Minibinder variants against a helix-turn-helix protein from Enterococcus cecorum

The target was the helix-turn-helix type 11 domain-containing protein from Enterococcus cecorum.

Target sequence: MKQLNDIETRVLELISYNADRPTSCDYIANTTGITERTIKKIINSLILKGVPILGVRGVNGRKSGYYIPRTEEERQNGLRSFTNQIREMIKRQEALEAIDLTTWRNKEDK

Starting binder sequence: MSEEEKEFLELVKALRKFVLNNPGLESLDDEIGFNIATLYAIAKKSGYSEEVMEEIAQLTRKFKEIVEARQ

A model of the two together, with the target as the first chain:
């Protein structure tokens, strides 16, 4: 693992090892005094330096957050979820781009 | 290359196309940055080909250009 600076070390120490209780970006921000945008950049730097941080997207009112998997199974499950999220984001955008704004309601008008 | 690596390469290409087609989606910048960092880490740990690494490099370069053009 590459050497971490002081700020990276502080952020890393707050990241949960429990996928069911991920550490939210706003919790890190409140604890460190660092802005959320900067924290996201720090997380990306940690990943590029070899720290296996995964994200959990919030659903049904649950907040998104970060965690570090403890087992290979947890890591693979998180990676599968991650790649699926990218595919779904792209599919939604492609569907929106394919909609004809002048015709999408034609069945209602006729 | 393996089917896994082919599917991964297609995902990287799709994300690059997404970034190119959506230069105004500033609200996704942090998520796209996280996605790129994670894709890089996966590819490096898995030992994926230079073709995959080059596609990630092109994605990274284009994303940075788009973000910087907004500033």
């Amino acid at each position: 693992m590459k050497q971490l600076n002081d700020i990276e070390t502080r952020v890393l120490e707050l990241i949960s090892y429990n996928a069911d209780r991920p550490t939210s970006c706003d919790y890190i921000a409140n604890t460190t005094g660092i802005t959320e945008r900067t924290i996201k950049k720090i997380i990306n730097s940690l990943i590029l330096k070899g720290v296996p941080i995964l994200g959990v997207r919030g659903v049904n009112g649950r907040k998104s957050g970060y965690y570090i998997p403890r087992t290979e199974e947890e890591r693979q499950n998180g990676l599968r979820s991650f790649t699926n999220q990218i595919r779904e984001m792209i599919k939604r955008q492609e569907a929106l781009e394919a909609i004809d704004l002048t015709t999408w309601r034609n069945k209602e008008d006729k | 290359m393996s089917e896994e690596e082919k599917e991964f390469l297609e995902l990287v290409k799709a994300l690059r196309k997404f970034v190119l087609n959506n230069p105004g989606l500033e609200s996704l910048d942090d998520e796209i940055g996280f996605n790129i960092a994670t894709l890089y880490a996966i590819a490096k740990k898995s030992g994926y080909s230079e073709e995959v690494m080059e596609e990630i490099a092109q994605l990274t370069r284009k994303f940075k250009e788009i973000v910087e053009a907004r500033q």

All structures and outcomes were computed predictions, and none was confirmed by experiment.

Mutant 1 carried p.Leu39Phe in binder helix 2, where leucine lay against target Phe82 and Ile86. Predicted binding was stronger than for the starting design, and this mutant became the baseline. Phenylalanine kept both partners, while binder Phe34 lost its contact with target Phe82. The larger ring probably filled this hydrophobic patch more fully.

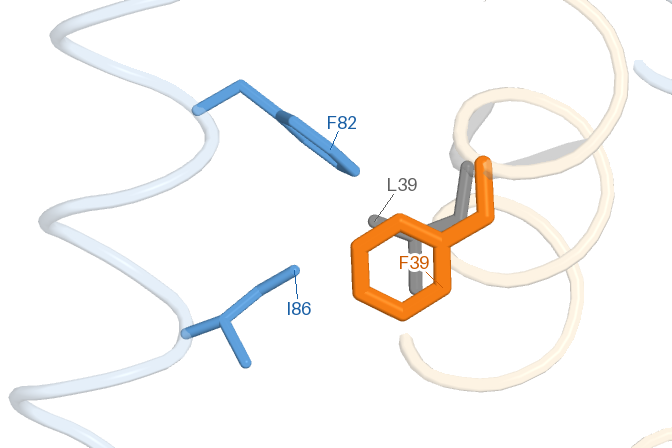
The p.Leu39Phe edit beside target Phe82 and Ile86, with the old side chain gray, the new one orange and target residues blue. Dashes in these pictures mark polar contacts in a single prediction; some don't hold up in repeat predictions, and the text doesn't count them.

Mutant 2 combined p.Ala14Gln in binder helix 1 with p.Val52Ile in helix 3. The alanine had only grazed target Ile90, and the valine had no consistent target contact. The predicted effect was strongly negative. The binder could not be placed reliably on the target. Glutamine may have crowded the interface, or isoleucine may have disturbed the binder's fold, but the two edits were not separated.

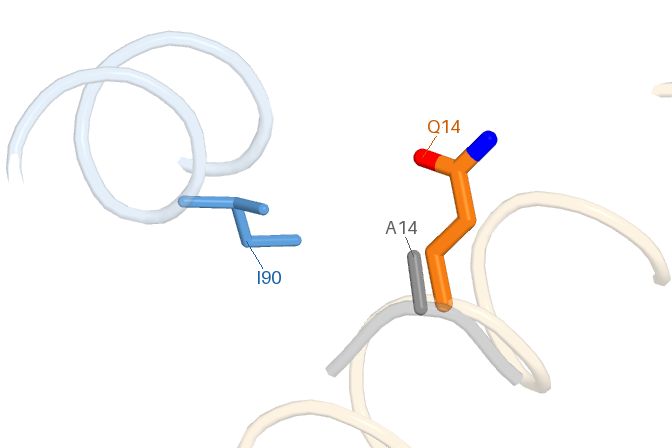
The p.Ala14Gln edit beside target Ile90.

Mutant 3 paired p.Ala14Gly, at the alanine near target Ile90, with p.Phe39Tyr, at the ring touching target Phe82 and Ile86. Together they were predicted to weaken binding greatly. No dependable complex emerged. Glycine can destabilize a helix, and a tyrosine hydroxyl is costly to bury among nonpolar groups, so either edit could have been responsible.

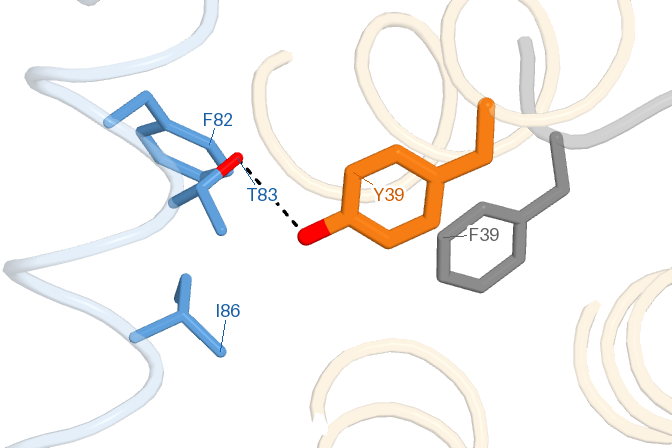
The p.Phe39Tyr edit with target Phe82, Thr83 and Ile86.

Mutant 4 introduced p.Phe34Asn in binder helix 2, where the ring contacted target Ile43, Ile47, Gly55 and Tyr66. The edit was computed to be highly unfavorable. The binder's position became uncertain, probably because a small polar amide could not replace a ring in this largely hydrophobic site between target helix and strands.

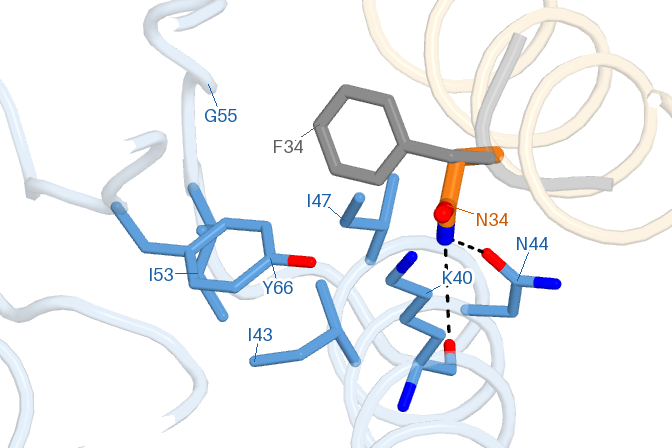
The p.Phe34Asn edit among target residues including Ile43, Ile47, Gly55 and Tyr66.

Mutant 5 carried p.Lys45Glu in binder helix 2. The lysine had rested against target Arg75, bringing two positive charges close together. Predicted binding was much weaker. Glutamate only brushed target Pro52 and Arg75 and formed no salt bridge. The packing of lysine's long side chain may have mattered more than the apparent charge mismatch.

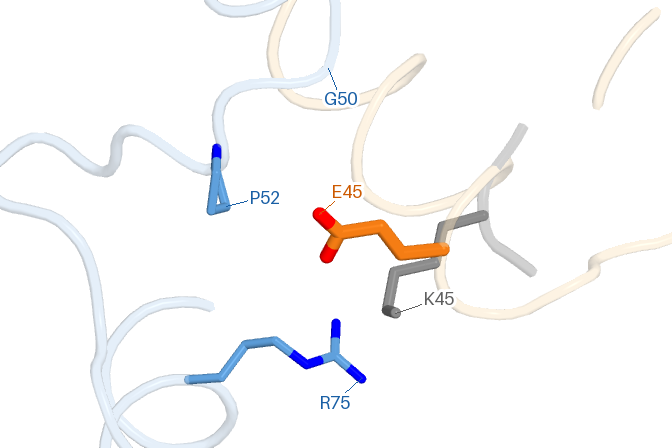
The p.Lys45Glu edit with target Gly50, Pro52 and Arg75.

Mutant 6 made the edit p.Phe34Leu, replacing the binder ring that met target Ile43, Ile47, Gly55 and Tyr66. It was predicted to diminish binding sharply. There was no trustworthy arrangement from which to read new contacts. Taken with the asparagine result, this suggested that the site needed the size or flat shape of phenylalanine as well as its hydrophobicity.

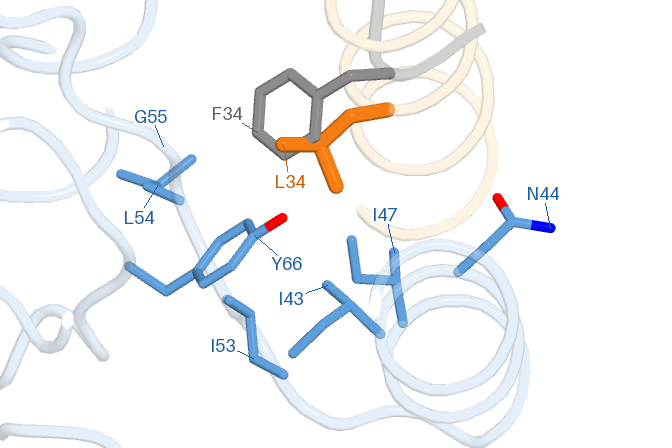
The p.Phe34Leu edit among target residues including Ile43, Ile47, Gly55 and Tyr66.

Mutant 7 introduced p.Leu11Val in binder helix 1, where leucine touched target Thr83 and Ile86. The predicted effect was large and negative. The binder had no well-defined placement. Valine is shorter and less suited to a helix, so it may have fallen short of the target or loosened helix 1.

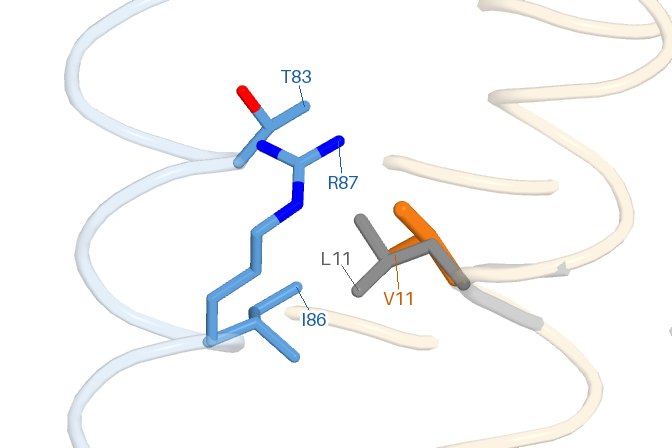
The p.Leu11Val edit, overlaid on the earlier design's pose, with target Thr83, Ile86 and Arg87.

Mutant 8 carried p.Thr38Ser in binder helix 2, at a threonine lying against target Phe82. This was computed to be very unfavorable. The geometry of the complex was left unresolved. Serine keeps the hydroxyl but lacks the methyl group, which suggested that this small piece of nonpolar packing mattered.

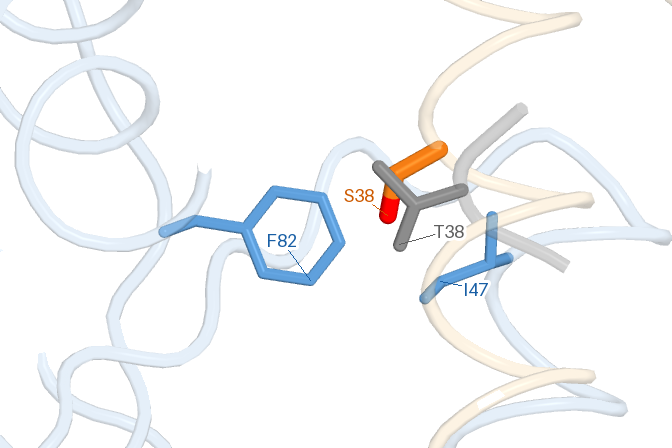
The p.Thr38Ser edit with target Ile47 and Phe82.

Mutant 9 combined p.Leu28Met and p.Phe39Met, both in binder helix 2. The leucine had contacted target Met89, and the phenylalanine target Phe82 and Ile86. Predicted binding was weaker. Binder Met28 still reached target Met89, whereas binder Met39 kept target Phe82 but lost Ile86. A flexible chain may have covered that patch less well than a ring, although the edit at binder position 28 could also have contributed.

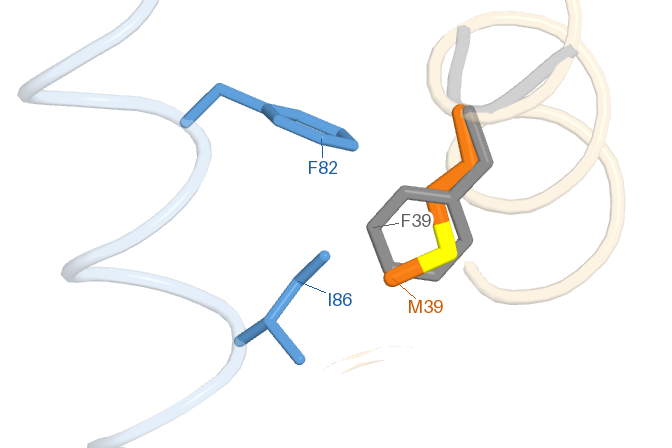
The p.Phe39Met edit with target Phe82 and Ile86.

Mutant 10 introduced p.Phe18Tyr in binder helix 1, where the ring sat against target Met89, Ile90 and Gln93. The edit was predicted to weaken binding substantially. Tyrosine kept target Met89 and Gln93 but lost Ile90. Binder Leu25 also lost target Gln93, and binder Leu28 lost target Met89. Making room for the hydroxyl probably shifted this whole cluster of side chains.

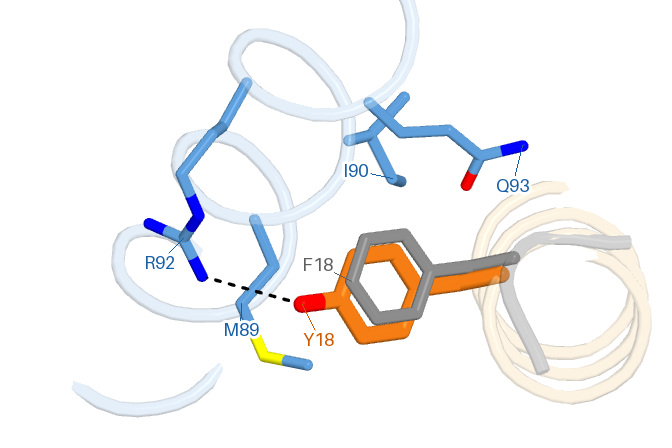
The p.Phe18Tyr edit with target Met89, Ile90, Arg92 and Gln93.

Mutant 11 carried p.Ile42Tyr in binder helix 2, where isoleucine met target Leu79 and Phe82. Predicted binding was far weaker. No reliable bound structure was obtained. The long ring with its polar tip was probably a poor fit for a space that suited a compact aliphatic side chain.

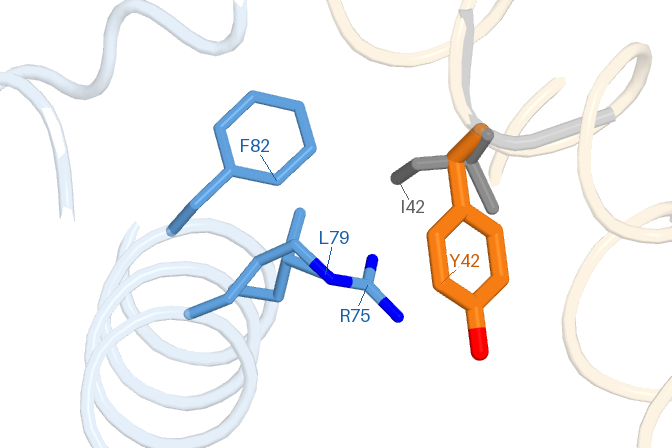
The p.Ile42Tyr edit with target Arg75, Leu79 and Phe82.

Mutant 12 paired p.Leu28Asp with p.Lys45Gln, at binder residues that had touched target Met89 and Arg75, respectively. The pair was computed to be strongly unfavorable. How the chains met became unclear. Aspartate put a charge at a hydrophobic contact, and glutamine, like glutamate before it, may have lacked the reach of lysine. Their separate effects were unknown.

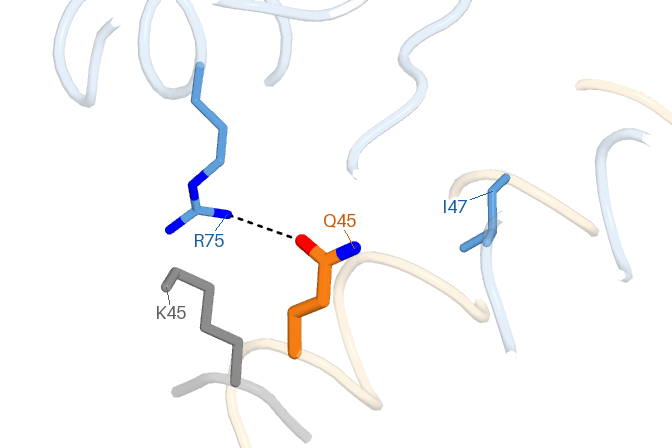
The p.Lys45Gln edit with target Ile47 and Arg75.

Mutant 13 introduced p.Leu25Ala in the loop between binder helices 1 and 2, where leucine leaned on target Gln93. It was predicted to diminish binding greatly. The binder could not be positioned with any certainty. Trimming the side chain probably removed the target contact and may also have left the loop less well supported.

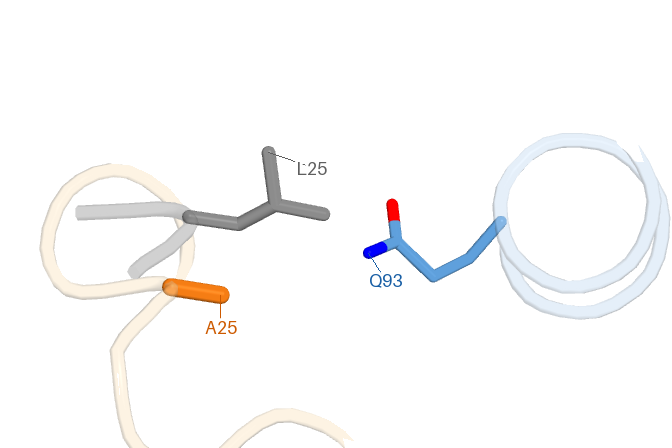
The p.Leu25Ala edit beside target Gln93.

Mutant 14 made the edit p.Phe18Trp, at the binder ring contacting target Met89, Ile90 and Gln93. The predicted effect was strongly negative. The complex had no dependable geometry. Since both tyrosine and tryptophan fared badly, this site appeared to have little room for anything larger than phenylalanine.

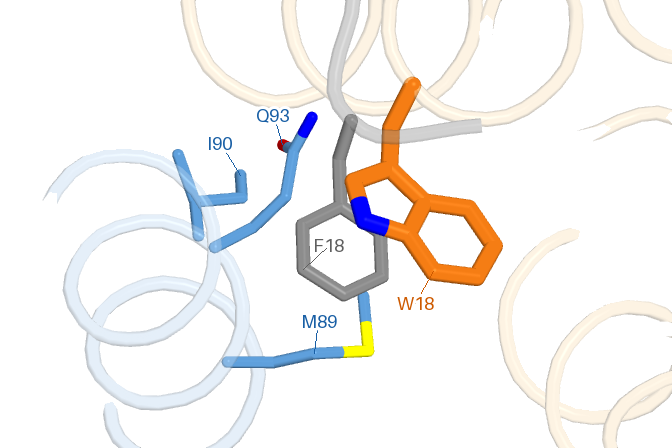
The p.Phe18Trp edit with target Met89, Ile90 and Gln93.

Mutant 15 added p.Gly33Ala to the baseline, which still differed from the start only by p.Leu39Phe. The glycine, in binder helix 2, had made glancing contact with target Asn44. The edit was predicted to boost binding and was kept in the baseline. Alanine touched target Asn44 just as lightly, so the contacts did not explain the gain. It may have steadied the helix next to binder Phe34.

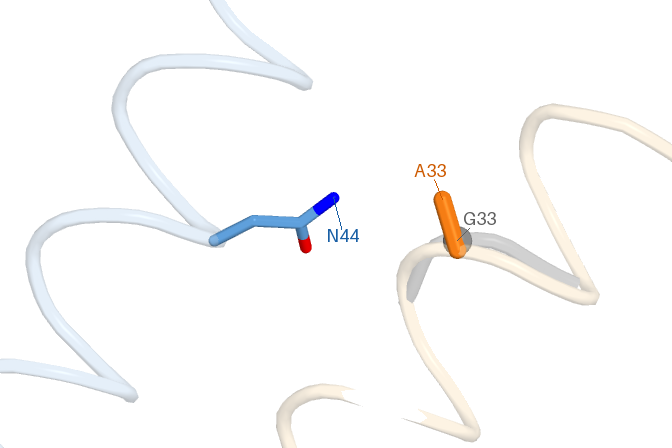
The p.Gly33Ala edit beside target Asn44.

Mutant 16 combined p.Asn35Ser and p.Ser46Asn in binder helix 2. Binder Asn35 had lain against target Phe82 and Ile86, while binder Ser46 had no stable target partner. The pair was predicted to strengthen binding, and both edits joined the baseline. Binder Ser35 kept the same partners, and binder Asn46 made slight contact with target Arg75. A smaller polar residue may have sat more easily on the hydrophobic patch, or the new peripheral contact may have helped, but neither edit was tested alone.

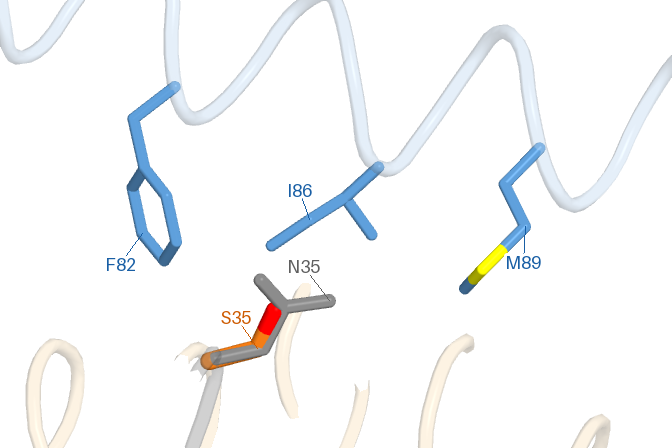
The p.Asn35Ser edit with target Phe82, Ile86 and Met89.

The best design overall was mutant 16, carrying p.Gly33Ala, p.Asn35Ser, p.Leu39Phe and p.Ser46Asn. Its predicted binding was much stronger than that of the starting design, and its interface was modelled with confidence.

Final binder sequence: MSEEEKEFLELVKALRKFVLNNPGLESLDDEIAFSIATFYAIAKKNGYSEEVMEEIAQLTRKFKEIVEARQ

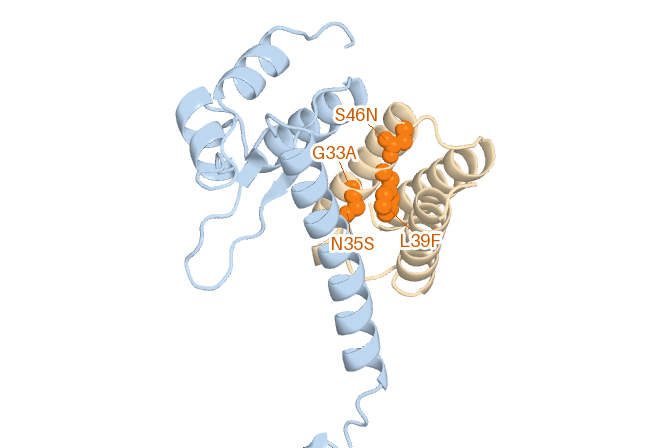
The whole final complex, with the target pale blue, the binder pale orange and side chains that differ from the start as orange spheres.

The predictions favored a binder that laid closely fitted hydrophobic side chains along the target helix from Leu79 to Gln93. Around target Phe82 and Ile86, that meant binder Phe39, a compact Ile42, the methyl-bearing Thr38 and the full reach of Leu11. Around target Met89, Ile90 and Gln93, it meant binder Phe18 supported by Leu25 and Leu28. A second patch, formed by target Ile43, Ile47 and Tyr66, favored the aromatic ring of binder Phe34. The predictions also preferred alanine to glycine at binder position 33, binder Ser35 and Asn46 as a pair, and binder Lys45 against target Arg75 despite their like charges.

Other contacts in the final model were never probed by edits. Binder Asp30 and Glu31 formed salt bridges with target Lys40 and Arg57, respectively, and binder Asn22 made a hydrogen bond to target Gln93. Binder Ala37 and Tyr40 covered the area around target Leu48.

The predictions disfavored shrinking binder positions 11, 25, 34 or 38, placing larger or more polar rings at 18 or 42, and reversing the charge at 45. Glutamine or glycine at binder position 14, aspartate or methionine at 28, tyrosine or methionine at 39 and glutamine at 45 were also suspect, though each was seen only alongside another edit.